Engineer: The target is a peptidase S24/S26A/S26B/S26C domain-containing protein from Pseudomonadota.

Target sequence: MQVPRYDLHASAGHGSVVHSEQIVDHWAFRSEWIRNALGVSAKDLALISVKGDSMEPTLTSGDMILVDIRNGRIEDNAIYVLQHDGDLLVKRIQRKLDGTVTVISDNKQYDSEVLNRAGAAALRVVGRVVWSGRRM

Starting minibinder: DPEIIFVGEPEPNLKAAKKKAEILMKRILGDGVSWIAYVSYRDPKDPKITRLAKFRVTRKDGKIEVKLLN

Predicted structure:
Amino acid sequence: MQVPRYDLHASAGHGSVVHSEQIVDHWAFRSEWIRNALGVSAKDLALISVKGDSMEPTLTSGDMILVDIRNGRIEDNAIYVLQHDGDLLVKRIQRKLDGTVTVISDNKQYDSEVLNRAGAAALRVVGRVVWSGRRM
Amino acid sequence: DPEIIFVGEPEPNLKAAKKKAEILMKRILGDGVSWIAYVSYRDPKDPKITRLAKFRVTRKDGKIEVKLLN
């Protein structure tokens, strides 16, 4: 599905004369859509570009993802952005009842990794992926 | 460096945008790590104009350094 386009260059001329209603309407409409469709507040979101192929076919390099950064906890079975050695990783996380966590690349050419409770607690979590889209 | 764009209403000014980058990246960055963060803010001469600030944010020795890159 196509991403609503976040045009970070919404002003014609990058900070030249742009009517505030036009920009506020664009951001307000995106904020209302985010709240209504995704159930999160725009202030708790960040936009990050996907790099690499480890989450194919779910995510392709160059895709944009909206990430809920309210906290750094893995609370659901979902796709998360992790930070490892200064790099971003996008992985699917599955939690088991015993507290173990499986870190999954949706691209089956990559192995999954099972972490015990201590390993899972050591993950540096940027946030939960709540939406993705591609520029056309 | 990884890039991140913070969503939300534009900050009132560049100083506030820099502070927002500092606060949010302090929650995210590991030590010894540097990212590029983008935060929008209102033009100081015309609040109807939105500008996008580009920062390099580095965490070193537990401290956050925010450098404006334009």

Analyst: Every structure and effect on binding here comes from a prediction model, and none is measured.

Engineer: What does Ile4Tyr do in the binder's first strand?

Analyst: It is computed to be strongly unfavorable. Ile4 rests against the target's Ala46 and Ile48, whereas the tyrosine variant cannot be placed with confidence. A large ring with a polar tip probably fits poorly on this nonpolar patch. The starting design remains the baseline.

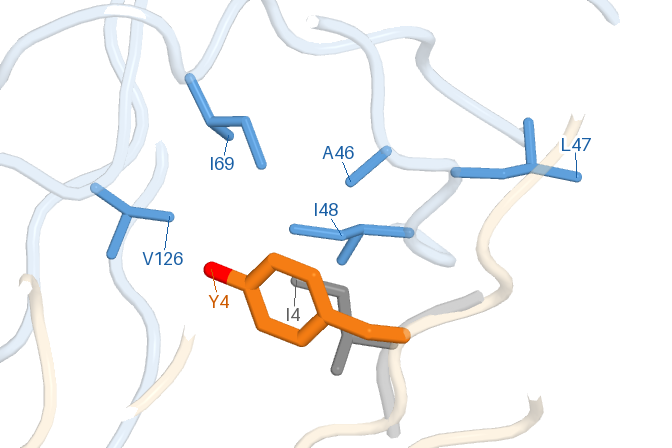
Ile4Tyr overlaid on the earlier pose, with the old side chain gray, the new one orange and target residues, including Ala46 and Ile48, blue. Each close-up shows one of several predicted models, with close polar atoms joined by dashes; the discussion ignores those that don't recur across predictions.

Engineer: What about Arg27Gln in the helix together with Asp43Ala in a loop?

Analyst: The pair is computed to be highly unfavorable. In the baseline, Arg27 hydrogen-bonds to the backbone of target Ile69, while binder Asp43 has no consistent target contact. The variant has no reliable pose. Losing the arginine's bond is a plausible cause, but this round cannot separate the replacements.

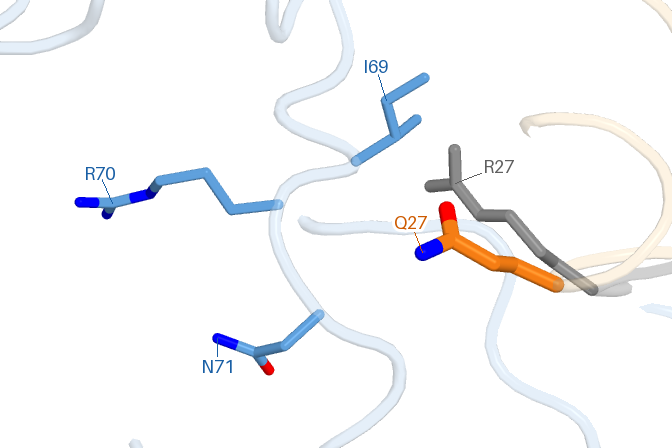
Arg27Gln beside target Ile69, Arg70 and Asn71.

Engineer: And Phe6Ile, in the first strand?

Analyst: That is computed to be unfavorable. Phe6 lies against target Ala46 and Ile69, but isoleucine keeps only Ile69, perhaps because it lacks the ring's reach. The binder shifts and its Val7 leaves target Ala42. A new salt bridge from binder Lys20 to target Asp44 apparently does not compensate.

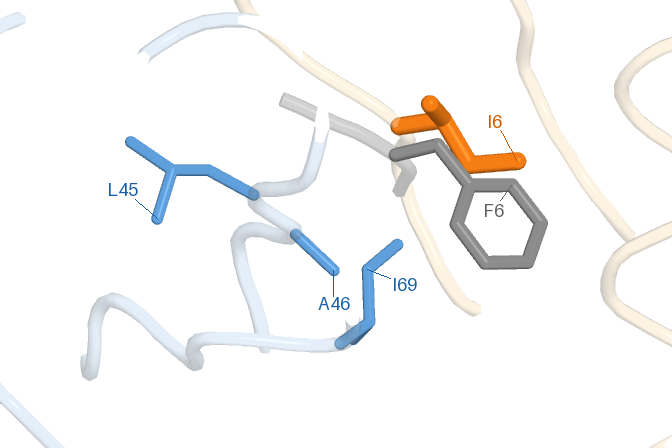
Phe6Ile near target Leu45, Ala46 and Ile69, with the old binder overlaid on the new pose.

Engineer: How does Gly8Tyr fare, in the loop after that strand?

Analyst: It is computed to be very unfavorable. Gly8 only grazes target Ala42. Tyrosine reaches target Lys43 and Asp44, but the binder moves and its Val7 loses Ala42. The loop may need glycine's small size or backbone flexibility to lie close to the target.

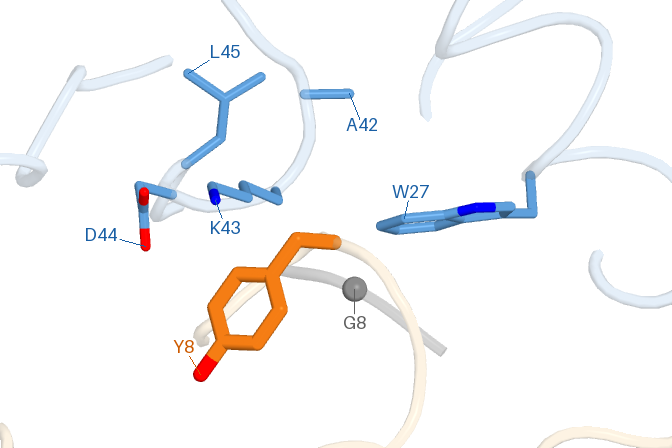
Gly8Tyr with target Ala42, Lys43 and Asp44.

Engineer: What happens with Pro2Met, near the binder's N-terminus?

Analyst: This replacement is computed to be unfavorable. Both proline and methionine sit against target Leu88, so the contacts do not explain the difference.

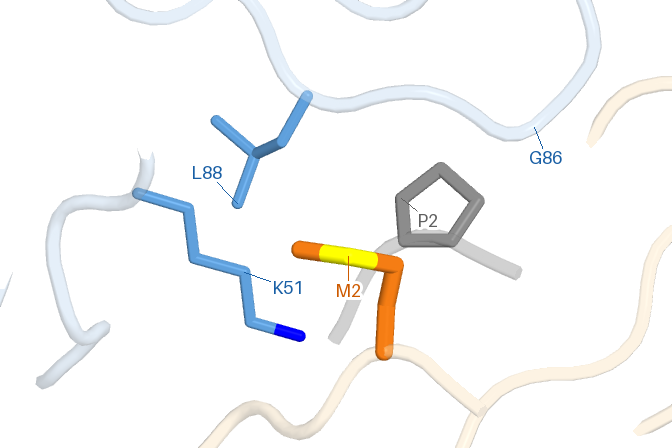
Pro2Met near target Lys51, Gly86 and Leu88.

Engineer: What does Arg27Met do in the helix?

Analyst: Methionine there is computed to be unfavorable. It is long like arginine, but its side chain cannot donate the hydrogen bond to target Ile69 and merely brushes that residue. As the pose changes, binder Pro2 loses target Leu88, and binder Val7 loses target Ala42 and Ala46. This suggests that arginine's polar end helps position the whole binder.

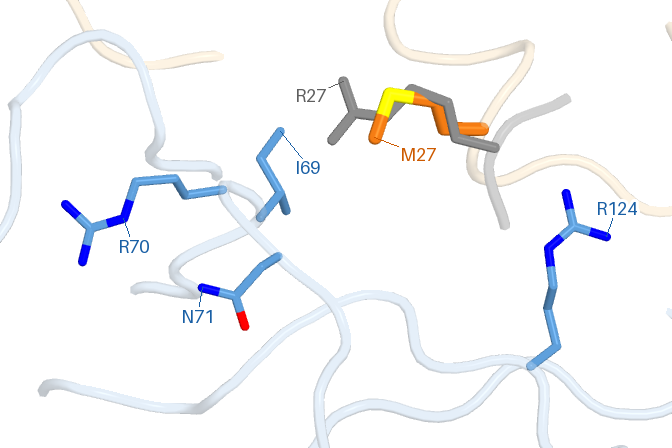
Arg27Met among target Ile69, Asn71 and Arg124.

Engineer: And Thr50Ile, in the third strand?

Analyst: It is computed to be favorable, and it joins the baseline. Neither residue keeps a steady contact with the target. Elsewhere, binder Ile5 gains packing against target Tyr6, and the backbone of binder Ile28 gains a hydrogen bond to target Gln83. The benefit seems indirect: isoleucine retains the branching that suits a strand and may improve packing within the binder.

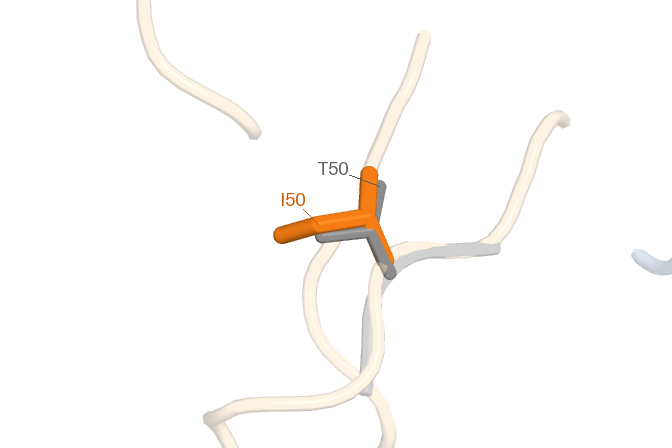
Thr50Ile with the old binder overlaid on the new pose and no target residue close enough to draw.

Engineer: In that same strand, what comes of Leu52Arg?

Analyst: It is computed to be strongly unfavorable. In this baseline, Leu52 touches target Tyr6 and shares a backbone hydrogen bond with target Ser16. Arginine trades these for a salt bridge with target Asp25. The binder shifts, its Ile28 and Val33 lose target Gln83, and its Trp35 loses a hydrogen bond to target Gly86. The charge pair appears to come at the expense of the wider interface.

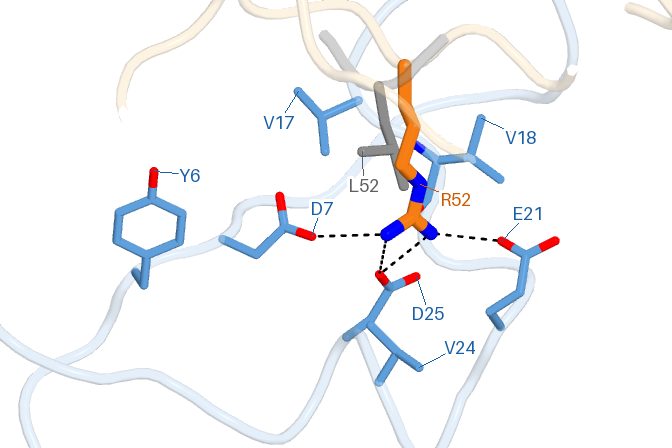
Leu52Arg with target Tyr6, Glu21, Val24 and Asp25.

Engineer: What about Arg27Gln by itself?

Analyst: Alone, it is computed to be highly unfavorable. Arg27 now hydrogen-bonds to the backbones of target Ile69, Val125 and Val126, lies against target Asn71, and bonds through its own backbone to target Arg124. Glutamine holds no lasting contact, and the displaced binder's Ile28 and Val33 lose target Gln83. Glutamine is probably too short, with too few donors, to span those carbonyls.

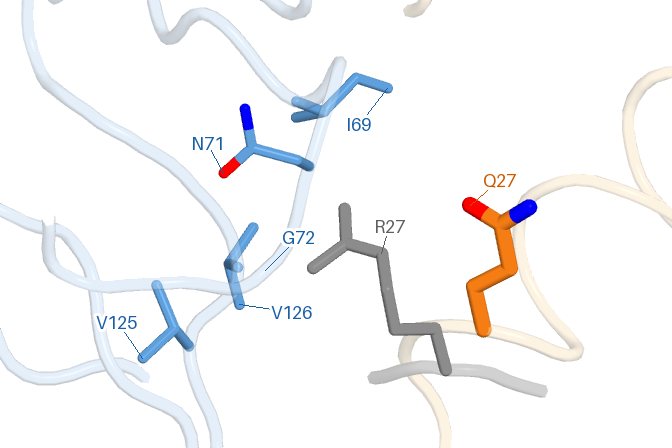
Arg27Gln near target Ile69, Asn71, Val125 and Val126.

Engineer: And Arg27Ala?

Analyst: That too is computed to be very unfavorable. A methyl group cannot reproduce arginine's hydrogen bonds to the target backbone or its reach to target Asn71, which may be why no dependable pose emerges.

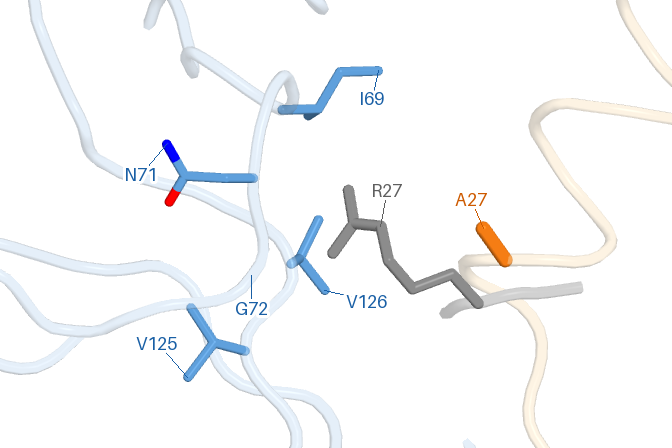
Arg27Ala beside target Ile69, Asn71, Val125 and Val126.

Engineer: How does Val33Gln fare in the second strand?

Analyst: It is computed to be strongly unfavorable. Valine nestles against target Gln83 and Gly86, while glutamine retains only Gly86. The pose moves, separating binder Pro2 from target Leu88 and breaking the hydrogen bonds from binder Ile28 and Trp35 to target Gln83 and Gly86, respectively. A compact nonpolar side chain seems to fit here better than a flexible polar one.

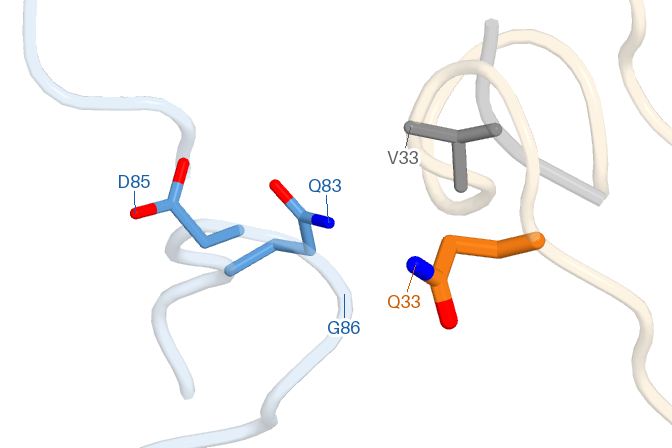
Val33Gln with target Gln83, Asp85 and Gly86.

Engineer: What if Arg27Ser comes with Trp35Val, in the second strand?

Analyst: Together they are computed to be highly unfavorable, and the binder's placement becomes uncertain. Trp35 covers target Gln83, Leu88 and Val126 and hydrogen-bonds to the backbone of target Gly86. Valine lacks the broad ring and its donor, and serine lacks arginine's reach. Other replacements at position 27 already do harm alone, so the share due to Trp35Val is unknown.

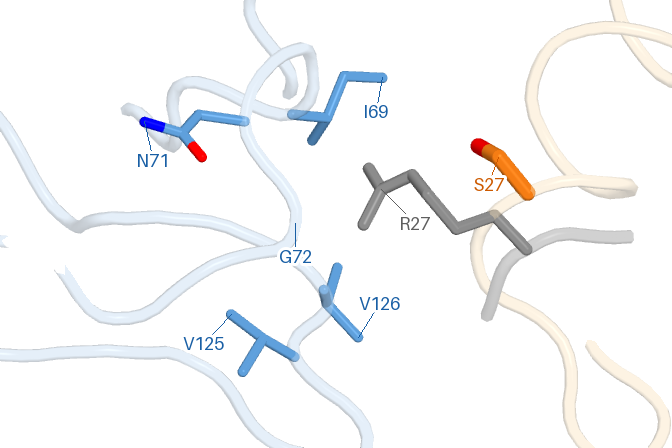
Arg27Ser near target Ile69, Asn71, Val125 and Val126.

Engineer: And Ile5Phe in the first strand, with Gly30Met in the loop after the helix?

Analyst: This round is computed to be unfavorable. Phenylalanine preserves Ile5's backbone bond and packing with target Leu47 but loses target Tyr6 and Leu8. Methionine presses against target Gln83 and Arg124, which glycine only skims. Meanwhile the binder shifts, its Arg27 loses bonds to target Arg124 and Val125, and its Val33 leaves target Gln83. Added bulk at either position could be responsible.

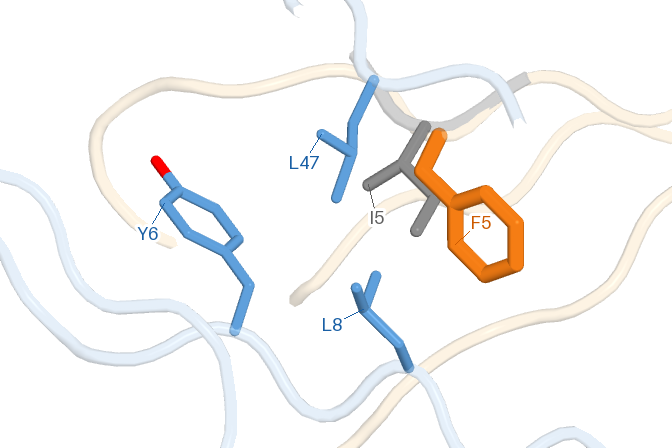
Ile5Phe beside target Tyr6, Leu8 and Leu47.

Engineer: What does Glu9Pro do, in the loop before the helix?

Analyst: Proline is computed to be favorable, so the baseline now carries it alongside Thr50Ile. Glu9 rests on target Met1, whereas Pro9 lightly touches target Lys43. So faint a contact hardly explains the gain, though proline may stiffen the loop in a useful shape.

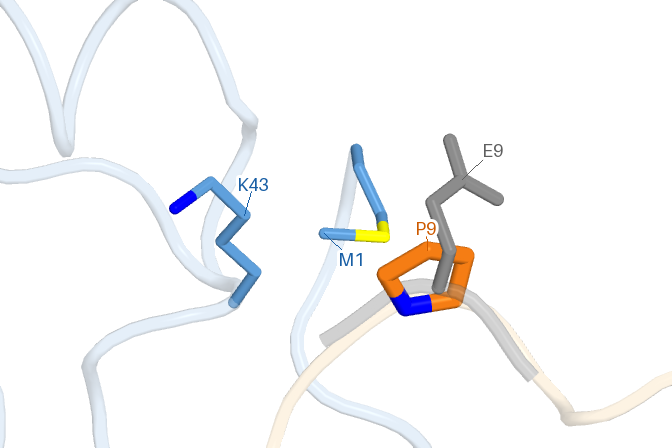
Glu9Pro with target Met1 and Lys43.

Engineer: How does Leu52Arg fare on this baseline?

Analyst: Here it is computed to be unfavorable. Leu52 no longer has a steady target partner, and arginine only brushes target Leu8 and Val17 in a shifted pose. The contacts offer no clear cause.

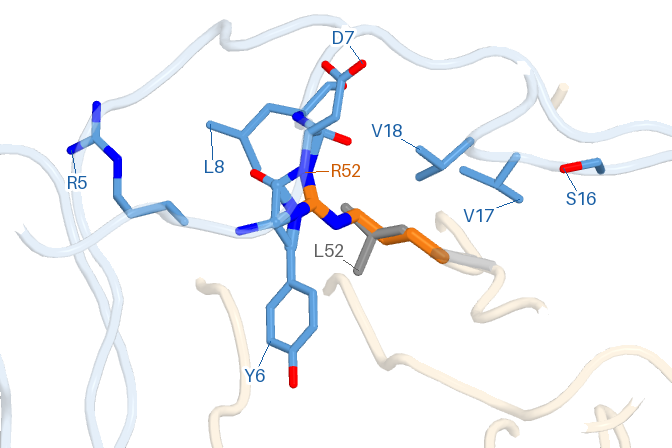
Leu52Arg near target Tyr6, Leu8, Ser16 and Val17.

Engineer: And Leu52Arg combined with Pro2Ala?

Analyst: The combination is computed to be favorable, and both enter the baseline. Ala2 keeps proline's contact with target Leu88, and Arg52 just reaches target Asp25. In the adjusted pose, binder Ile5 gains target Val24, and binder Lys20 hydrogen-bonds to the backbone of target Lys43. Only Pro2Ala distinguishes this from the previous round, so it helps when Arg52 is present, perhaps by letting the first strand settle. Its effect with Leu52 is unknown.

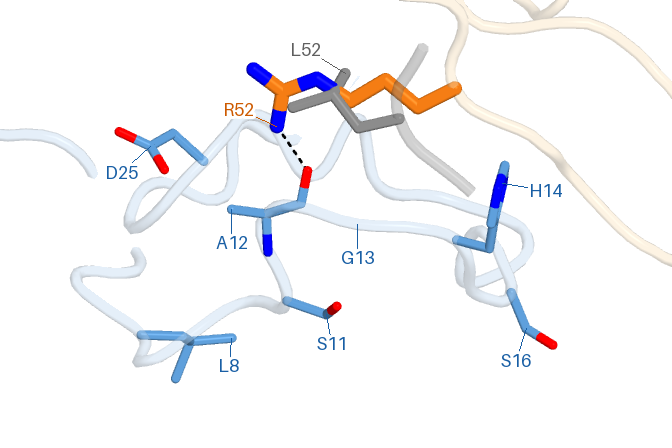
Leu52Arg with target Leu8, His14, Ser16 and Asp25.

Engineer: What about Ile28Leu in the helix, with Arg52Ile?

Analyst: That pair is computed to be strongly unfavorable. Leu28 keeps the packing against target Val126 but loses the backbone bond to target Gln83, while Ile52 meets target Tyr6 instead of Asp25. As the binder moves, its Ile4 gains target Ala46, but its Ile5 loses target Val24, its Val7 loses target Leu47, and its Gly8 loses a backbone bond with target Ala42. Either replacement, or both, could cause the shift.

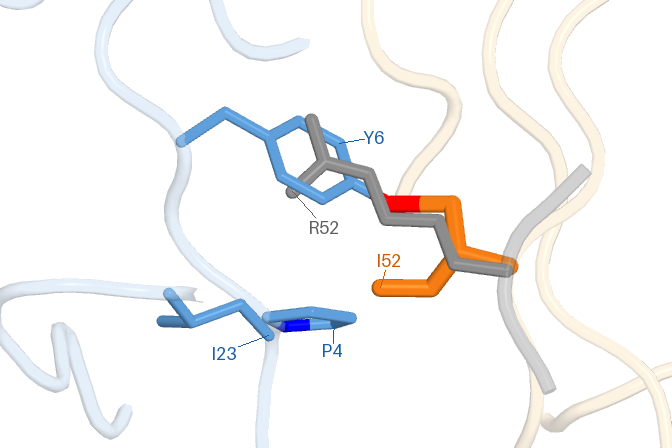
Arg52Ile near target Pro4, Tyr6 and Ile23, with the old binder overlaid on the new pose.

Engineer: Which design comes out best overall?

Analyst: The one carrying Pro2Ala, Glu9Pro, Thr50Ile and Leu52Arg. It is computed to be far more favorable than the start, with a confidently predicted interface.

Final sequence: DAEIIFVGPPEPNLKAAKKKAEILMKRILGDGVSWIAYVSYRDPKDPKIIRRAKFRVTRKDGKIEVKLLN

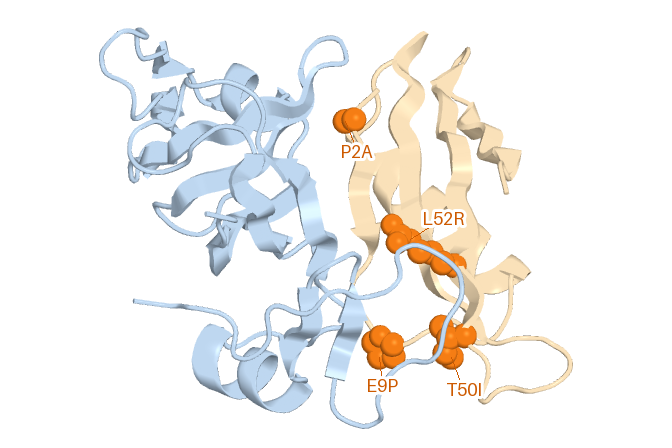
The whole final complex, with the target pale blue, the binder pale orange and side chains that differ from the start as orange spheres.

Engineer: What does this target want from a binder?

Analyst: The predictions favor backbone pairing flanked by nonpolar side chains. Binder Ile5, Val7 and Gly8 hydrogen-bond to the backbones of target Leu47, Leu45 and Ala42, respectively. Alongside them, the preference is for a branched aliphatic residue at binder position 4 against target Ile48, an aromatic ring at 6 against target Ile69, and glycine at 8.

They also favor arginine at binder position 27, bonding to the backbones of target Ile69 and Val125. Nearby, binder Ile28, a compact Val33 and a broad Trp35 cover the target patch formed by Gln83, Gly86, Leu88 and Val126, although positions 28 and 35 are never varied alone.

The predicted gains lie around this core, with proline at binder position 9, isoleucine at 50, and alanine at 2 paired with arginine at 52. The predictions argue against replacing Arg27, putting tyrosine at 4 or 8, placing a long polar side chain at 33, or accepting a new salt bridge that displaces established contacts.